The binder covered a helical surface of an HPt domain-containing protein from Parapedobacter, where nonpolar side chains lay among glutamates and uncharged polar residues. That binder was a nanobody (VHH), and it reached the surface with its three variable loops, CDR1, CDR2 and CDR3.

Target sequence: MSNINFEQANMDYLVDLSGGNTQLIKEILQLFVKQTPPDMELLATYIQQEDWENVYRQAHHIKPTLAYVGANGMREELQVIESIAKNRQGLDSITEKFNALLPRLETLYGELNAYLRTID

Starting nanobody sequence: EVQLVESGGGVVQPGGSLRLSCAASGFFFSFYNMYWYRQAAGIERELIASISRRGNTNYVDSVKGRFTISRDNSENTMYLQMNSLRAEDTGLYYCAAGYPVVRSRGERNPNYWGQGTLVTVSS

Co-folded model of the target and the binder:
């Protein structure tokens, strides 16, 4: 489908879901790249405030958006963060786990933008 | 690759003003807490101003009221407006970025650093 070397993304799901409709894929990806950074920023705010209820809810909210772009490793890490916040077990690890997602999100963003350029 | 590039340094008379810029690339600038550090000759690098990813600012007492830190997330740039400059403000000014969530309020170990821009205040 493309020559991009994906580390974080996998476009198979979105291509299948859209039936190969490149305009629909483009619209979904553009929405993802616009909305996901603020969503992650809000999660960082809840973690900093130790608002574990909203950490749980916000992590839960973000997980499906990562699934659309096939970022399953990142989605699994958000699941871990969600579980830590929900169960209040392992709270001392949550900061490092969240911060480690940030370079991966940056890589994902670059991959999706490169992919967008190929389907014009 | 992450880059932080400072500019705007120079030579200025006491009482003068300078505006420093820090241009960022290679990372989600809006996620990071941003910092200005300075280093005078023979002294350890010191934090002088910070701006959180949400825009909250803090200053050390020696610059409070004279320096203003700001950020423009749409341009991936942080600024330091320095007014009423004094000879003691002479030094190398560094832009720095730290992860969005910190374990303690006093954490002083940013993840990314610029190369620095020189400010000289002399009559």
């Amino acid at each position: 489908m493309s020559n991009i070397n994906f580390e974080q993304a996998n476009m198979d799901y979105l291509v299948d879901l859209s039936g190969g409709n490149t305009q629909l894929i483009k619209e979904i990806l553009q929405l993802f790249v616009k909305q996901t950074p603020p969503d992650m920023e809000l999660l960082a705010t809840y973690i900093q405030q130790e608002d574990w209820e909203n950490v749980y809810r916000q992590a839960h909210h973000i997980k499906p958006t990562l699934a659309y772009v096939g970022a399953n490793g990142m989605r699994e890490e958000l699941q871990v963060i969600e579980s830590i916040a929900k169960n209040r077990q392992g709270l001392d690890s949550i900061t490092e786990k969240f911060n480690a997602l940030l370079p991966r999100l940056e890589t994902l963003y670059g991959e999706l933008n490169a992919y967008l350029r190929t389907i014009d | 690759e992450v880059q932080l590039v400072e500019s705007g340094g120079g030579v200025v008379q006491p009482g003068g003003s300078l505006r420093l810029s820090c241009a960022a690339s290679g990372f989600f600038f809006s996620f990071y807490n941003m910092y200005w550090y300075r280093q005078a000759a023979g002294i350890e690098r010191e934090l002088i101003a910070s701006i959180s990813r949400r825009g909250n600012t803090n200053y050390v007492d020696s610059v409070k009221g004279r320096f203003t830190i700001s950020r423009d997330n749409s341009e991936n740039t942080m600024y330091l407006q320095m007014n009423s400059l004094r000879a003691e403000d002479t030094g190398l000014y560094y832009c720095a970025a730290g992860y969005p969530v910190v374990r303690s309020r006093g954490e002083r170990n940013p993840n990314y650093w610029g190369q620095g821009t020189l400010v000289t205040v002399s009559s």

However plausible they seem, the structures and binding effects described here were computed, not measured. Residues are numbered sequentially along each chain, without an antibody numbering scheme. Each mutant was made from the best design so far, initially the starting nanobody.

## Mutant 1: F28L

The F28L replacement was predicted to be about neutral for affinity. In CDR1, Phe28 rested against the target's Leu105, Glu106 and Tyr109, and its backbone hydrogen-bonded to Glu106. Leucine kept all of these contacts, suggesting that a smaller hydrophobic side chain could do the work of the ring. The replacement was not carried forward.

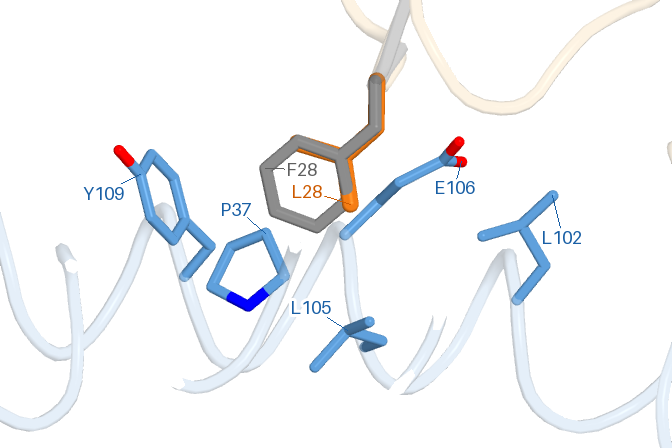
F28L beside target residues Leu105, Glu106 and Tyr109, with the old side chain in gray, the new one in orange and the target's residues in blue. Here and below, any dashes link polar atoms that lie close in one sampled model; only those that persist from model to model count as bonds in the text.

## Mutant 2: F27N and R53L

The mutant carrying F27N and R53L was predicted to associate with the target far less readily than the starting design. Phe27 in CDR1 had only grazed the target's Glu106, whereas Arg53 in CDR2 had lain against the target's Ala44 and Thr45, hydrogen-bonding to Thr45 and the Ala44 backbone. The mutant could not be placed reliably on the target. A leucine side chain cannot form those hydrogen bonds, which may have mattered, but its effect could not be separated from that of F27N. Both were dropped.

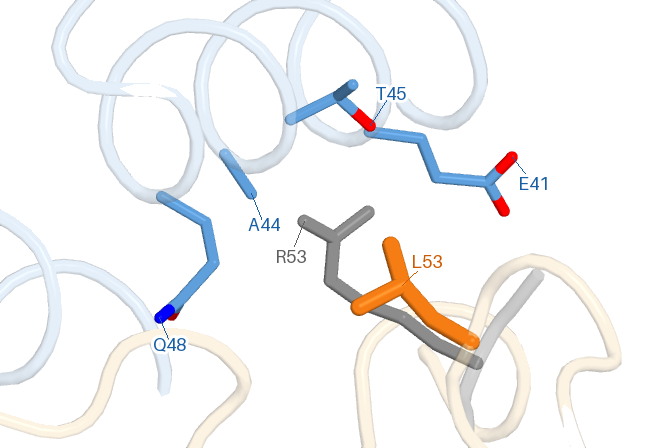
R53L with target residues Glu41, Ala44, Thr45 and Gln48.

## Mutant 3: V101I

The expected effect of V101I was much weaker binding. Val101 in CDR3 sat among the target's Ala44, Ile47, Gln48, Thr95 and Phe98, with its backbone hydrogen-bonded to the target's Asn99. Isoleucine is also hydrophobic and only one carbon larger, yet it gave no dependable binding position. Valine probably already filled the available space, and it was retained.

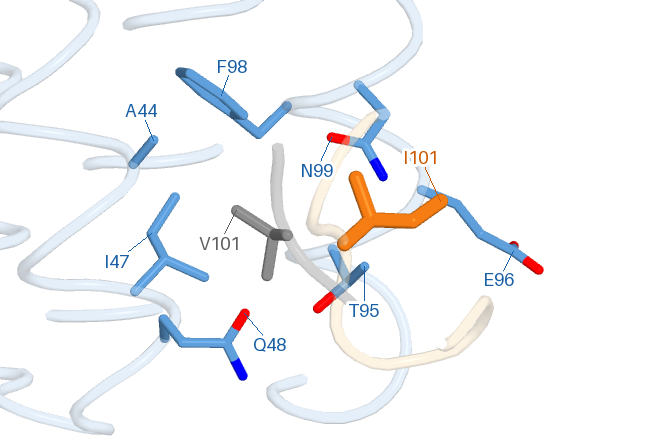
The V101I mutant laid onto the earlier design's pose, among target residues Ala44, Ile47, Thr95 and Phe98.

## Mutant 4: F28L and R53T

With F28L and R53T, the modelled complex seemed far more loosely bound, and its geometry was too uncertain to show new contacts. Since F28L alone had been neutral, suspicion fell on R53T. Threonine can form hydrogen bonds, but it was probably too short to reach the target's Ala44 and Thr45 as arginine had. The pair was set aside.

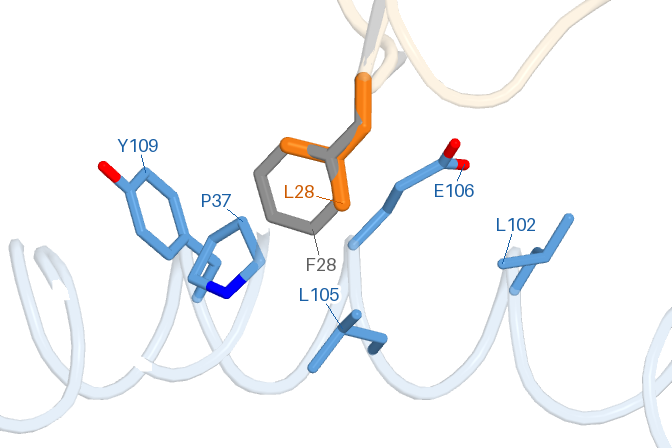
F28L near target residues Pro37, Leu102, Leu105, Glu106 and Tyr109.

## Mutant 5: F31L and R53Y

F31L and R53Y were modelled together and appeared to enhance binding. In CDR1, Phe31 had touched the target's Pro37, Met40 and Leu102, while Leu31 met Met40 and Glu41. In CDR2, Tyr53 stayed against the target's Ala44 and hydrogen-bonded to both the side chain and the backbone of Thr45. Elsewhere, the binder's Phe27 settled onto the target's Glu106 and its Tyr99 onto the target's Leu102, while its Val101 lost touch with the target's Gln48.

Tyrosine offers a ring for packing and a hydroxyl at its far end, which plausibly suited an alanine next to a threonine. Neither replacement could take sole credit, however. Both were carried forward in what became the best design so far.

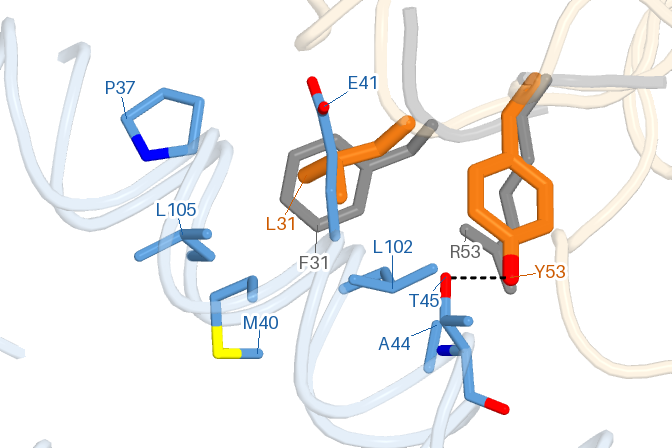
F31L and R53Y with target residues Pro37, Met40, Glu41, Ala44 and Thr45.

## Mutant 6: Y53L

With Y53L, predicted binding went down. Leu53 leaned on the target's Glu41, giving up tyrosine's contact with Ala44 and its hydrogen bonds to Thr45. New contacts from the binder's Pro100 and Val101 to the target's Phe98 and Gln48, respectively, did not make up the difference. This single replacement suggested that hydrophobic packing alone served position 53 less well than a long side chain with a polar tip. Tyr53 stayed.

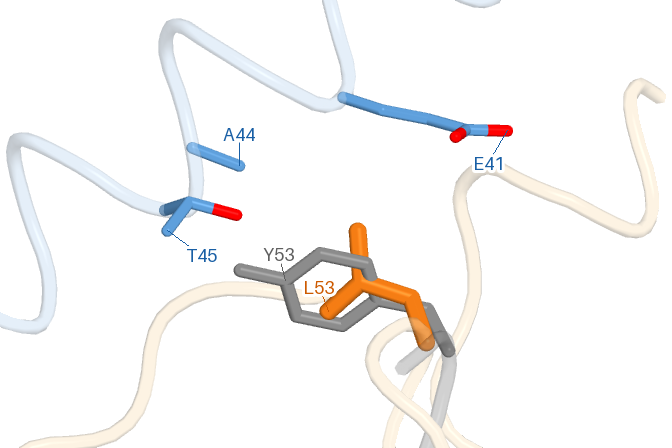
Y53L beside target residues Glu41, Ala44 and Thr45.

## Mutant 7: Y99R

The Y99R replacement sharply reduced predicted affinity. Tyr99 in CDR3 had lain across the target's Asn99, Leu102 and Pro103, and with arginine no convincing complex emerged. A flexible, charged side chain was presumably a poor substitute for a flat ring against leucine and proline. The mutant was discarded.

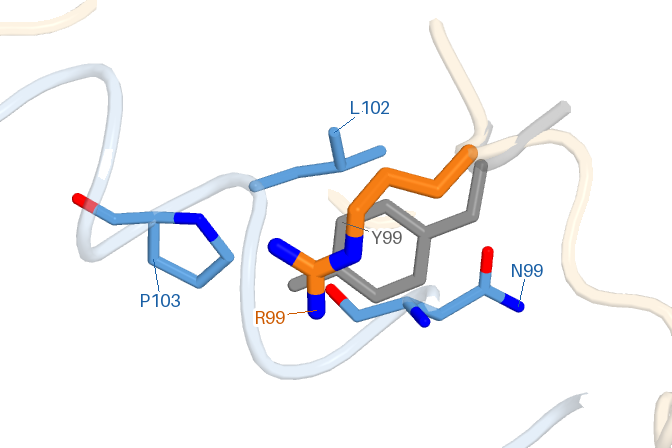
The Y99R mutant laid onto the earlier design's pose, with target residues Asn99, Leu102 and Pro103.

## Mutant 8: V101Y

The V101Y mutant was computed to associate much less readily than the best design so far, and its position on the target was unresolved. Tyrosine is far bulkier than the valine that had nestled against the target's Ala44, Ile47, Thr95 and Phe98. Together with V101I, this pointed to a tight size limit, and valine was kept.

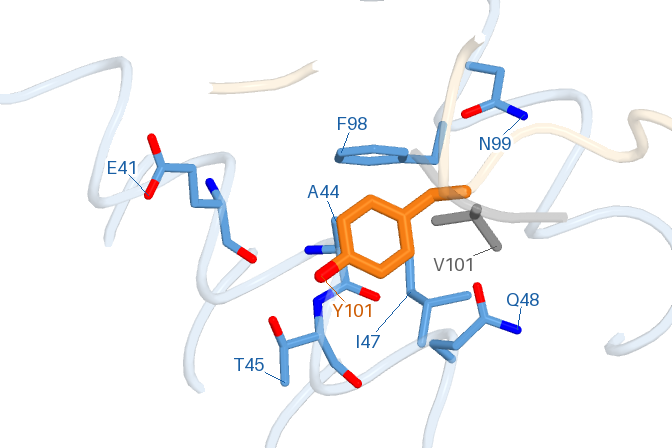
The V101Y mutant superimposed on the earlier design's pose, among target residues Ala44, Ile47, Gln48 and Phe98.

## Mutant 9: L31N and Y99T

The predicted effect of L31N with Y99T was far weaker binding, with no trustworthy arrangement of the two proteins. Small polar side chains replaced both the leucine facing the target's Met40 and Glu41 and the ring covering its Leu102 and Pro103. Lost nonpolar packing at either site could have been responsible. Neither replacement was kept.

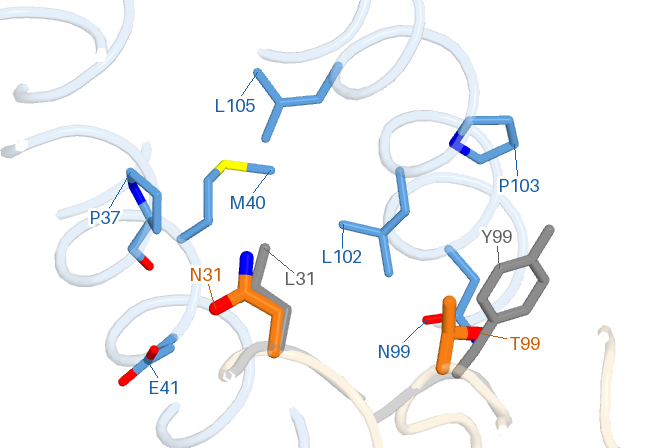
The L31N and Y99T mutant laid onto the earlier design's pose, with target residues Met40, Glu41, Asn99, Leu102 and Pro103.

## Mutant 10: Y99N

With Y99N, the computed complex seemed much more loosely bound, and no new contacts could be assigned with confidence. Asparagine is uncharged, so charge alone could not account for the sensitivity of this position. More likely, both asparagine and arginine lacked the broad ring surface that tyrosine laid over the target's Leu102 and Pro103. Tyr99 remained.

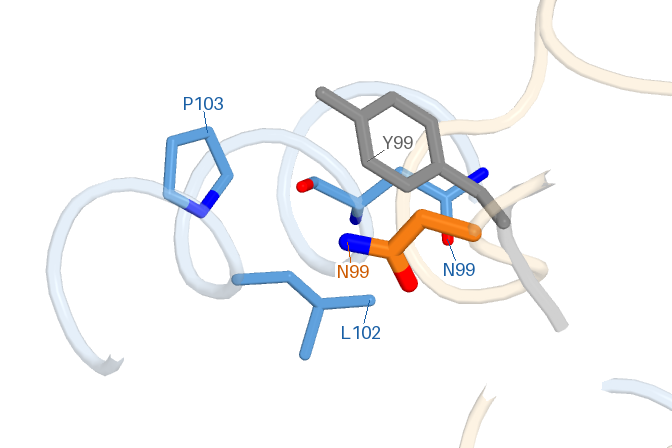
The Y99N mutant superimposed on the earlier design's pose, beside target residues Asn99, Leu102 and Pro103.

## Mutant 11: N111V

When N111V was modelled, it appeared to enhance binding. Neither asparagine nor valine at this CDR3 position made lasting contact with the target, so the contacts did not explain the gain. A β-branched residue might have influenced the shape of the loop, but that was conjecture. N111V joined F31L and R53Y in the best design so far.

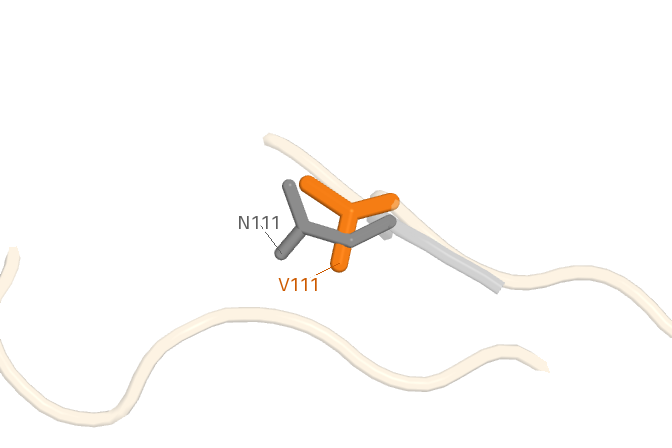
N111V, with no target residue close enough to be drawn.

## Mutant 12: Y99E

With Y99E, predicted binding fell steeply. The nanobody adopted a different pose, in which Glu99 had no stable contact to replace tyrosine's hold on the target's Asn99, Leu102 and Pro103. Burying a carboxylate against nonpolar residues is costly, which may have disfavored the earlier arrangement. The replacement was dropped.

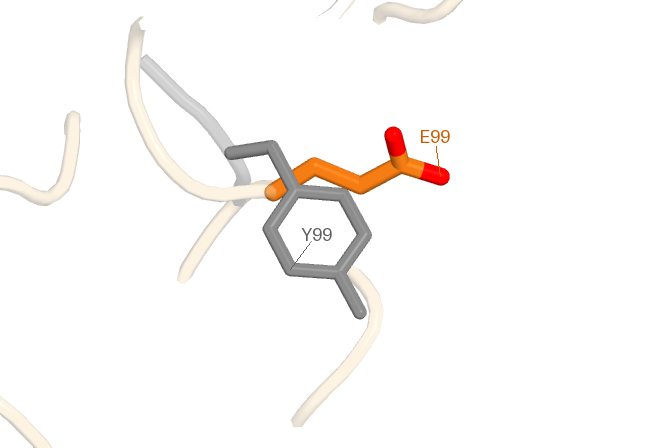
Y99E with the old binder laid onto the new pose and no target residue near enough to be drawn.

## Mutant 13: Y99T and V102S

The Y99T and V102S replacements reduced predicted affinity. Thr99 touched and hydrogen-bonded to the target's Asn99 but no longer reached Leu102 or Pro103. Further along CDR3, the backbone of Val102 had hydrogen-bonded to the target's Gln48, whereas Ser102 merely brushed the target's Thr95. The new hydrogen bond apparently did not repay these losses, although the share of each replacement was unknown. Neither was retained.

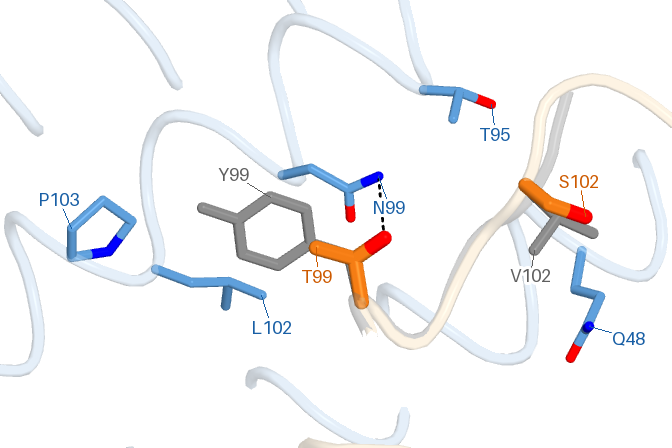
Y99T and V102S with target residues Gln48, Thr95, Asn99, Leu102 and Pro103.

## Mutant 14: F27K and Y53H

The mutant with F27K and Y53H was expected to associate far less readily than the best design so far. Where Phe27 had rested on the target's Glu106, Lys27 reached the target's Val33 and Tyr109 and made a backbone hydrogen bond to Glu106. Meanwhile, the binder's Tyr32 lost its own hydrogen bond to that glutamate. In CDR2, His53 only skimmed the target's Glu41, Ala44 and Thr45, perhaps being too short to reproduce tyrosine's hydrogen bonds. Either replacement could have contributed, and both were discarded.

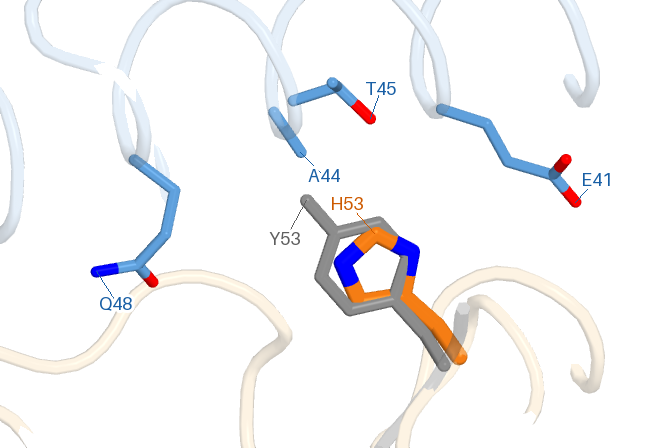
Y53H near target residues Glu41, Ala44, Thr45 and Gln48.

## Mutant 15: F28L

The computed effect of F28L, now alongside F31L, R53Y and N111V, was stronger binding. Leu28 preserved the packing against the target's Leu105, Glu106 and Tyr109 and the backbone hydrogen bond to Glu106, while losing phenylalanine's contact with the target's Pro37. These contacts offered no clear reason for the gain. The same replacement had been neutral in the starting design, so its value seemed to depend on the surrounding sequence. This time it was kept.

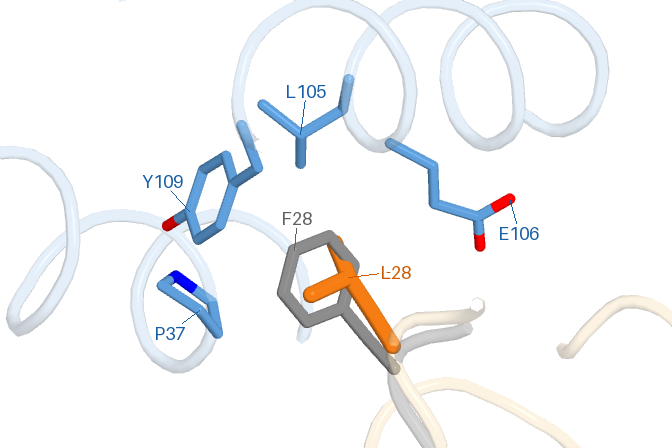
F28L beside target residues Pro37, Leu105, Glu106 and Tyr109.

## The resulting design

The best design overall carried F28L, F31L, R53Y and N111V. It ranked far above the starting nanobody in predicted binding, and its interface was modelled with moderate confidence.

Final nanobody sequence: EVQLVESGGGVVQPGGSLRLSCAASGFLFSLYNMYWYRQAAGIERELIASISYRGNTNYVDSVKGRFTISRDNSENTMYLQMNSLRAEDTGLYYCAAGYPVVRSRGERNPVYWGQGTLVTVSS

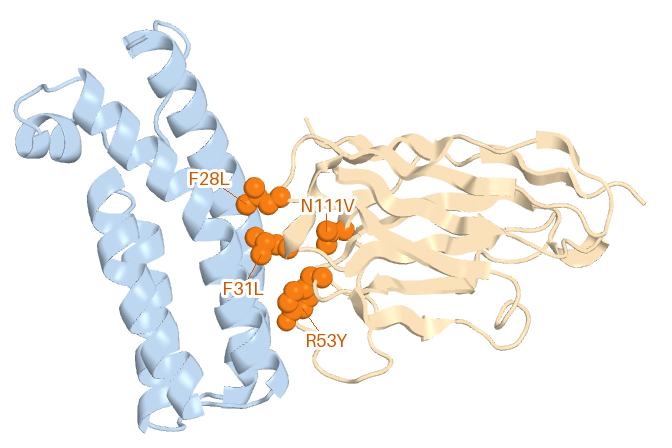
The whole final complex, with the target in pale blue, the binder in pale orange and the F28L, F31L, R53Y and N111V side chains as orange spheres.

## What the target asked of a binder

In CDR3, the predictions favored a compact valine at 101, fitted among the target's Ala44, Ile47, Thr95 and Phe98, and a tyrosine ring at 99 over the target's Leu102 and Pro103. Polar contacts surrounded this core: the backbones of the binder's Val101 and Val102 hydrogen-bonded to the target's Asn99 and Gln48, and the binder's Arg103 formed a salt bridge with the target's Glu96. Valine was also preferred to asparagine at binder position 111, despite making no steady contact.

In CDR2, the predictions favored a long, hydrogen-bonding side chain at 53 that could reach the target's Thr45, with tyrosine in the best design. In CDR1, they favored hydrophobic residues at 28 and 31, where leucine sufficed, and the best design retained the hydrogen bond from its Tyr32 to the target's Glu106. The binder changes to avoid, on these predictions, were side chains larger than valine at 101, charged or small polar residues at 99, and shorter or purely nonpolar ones at 53.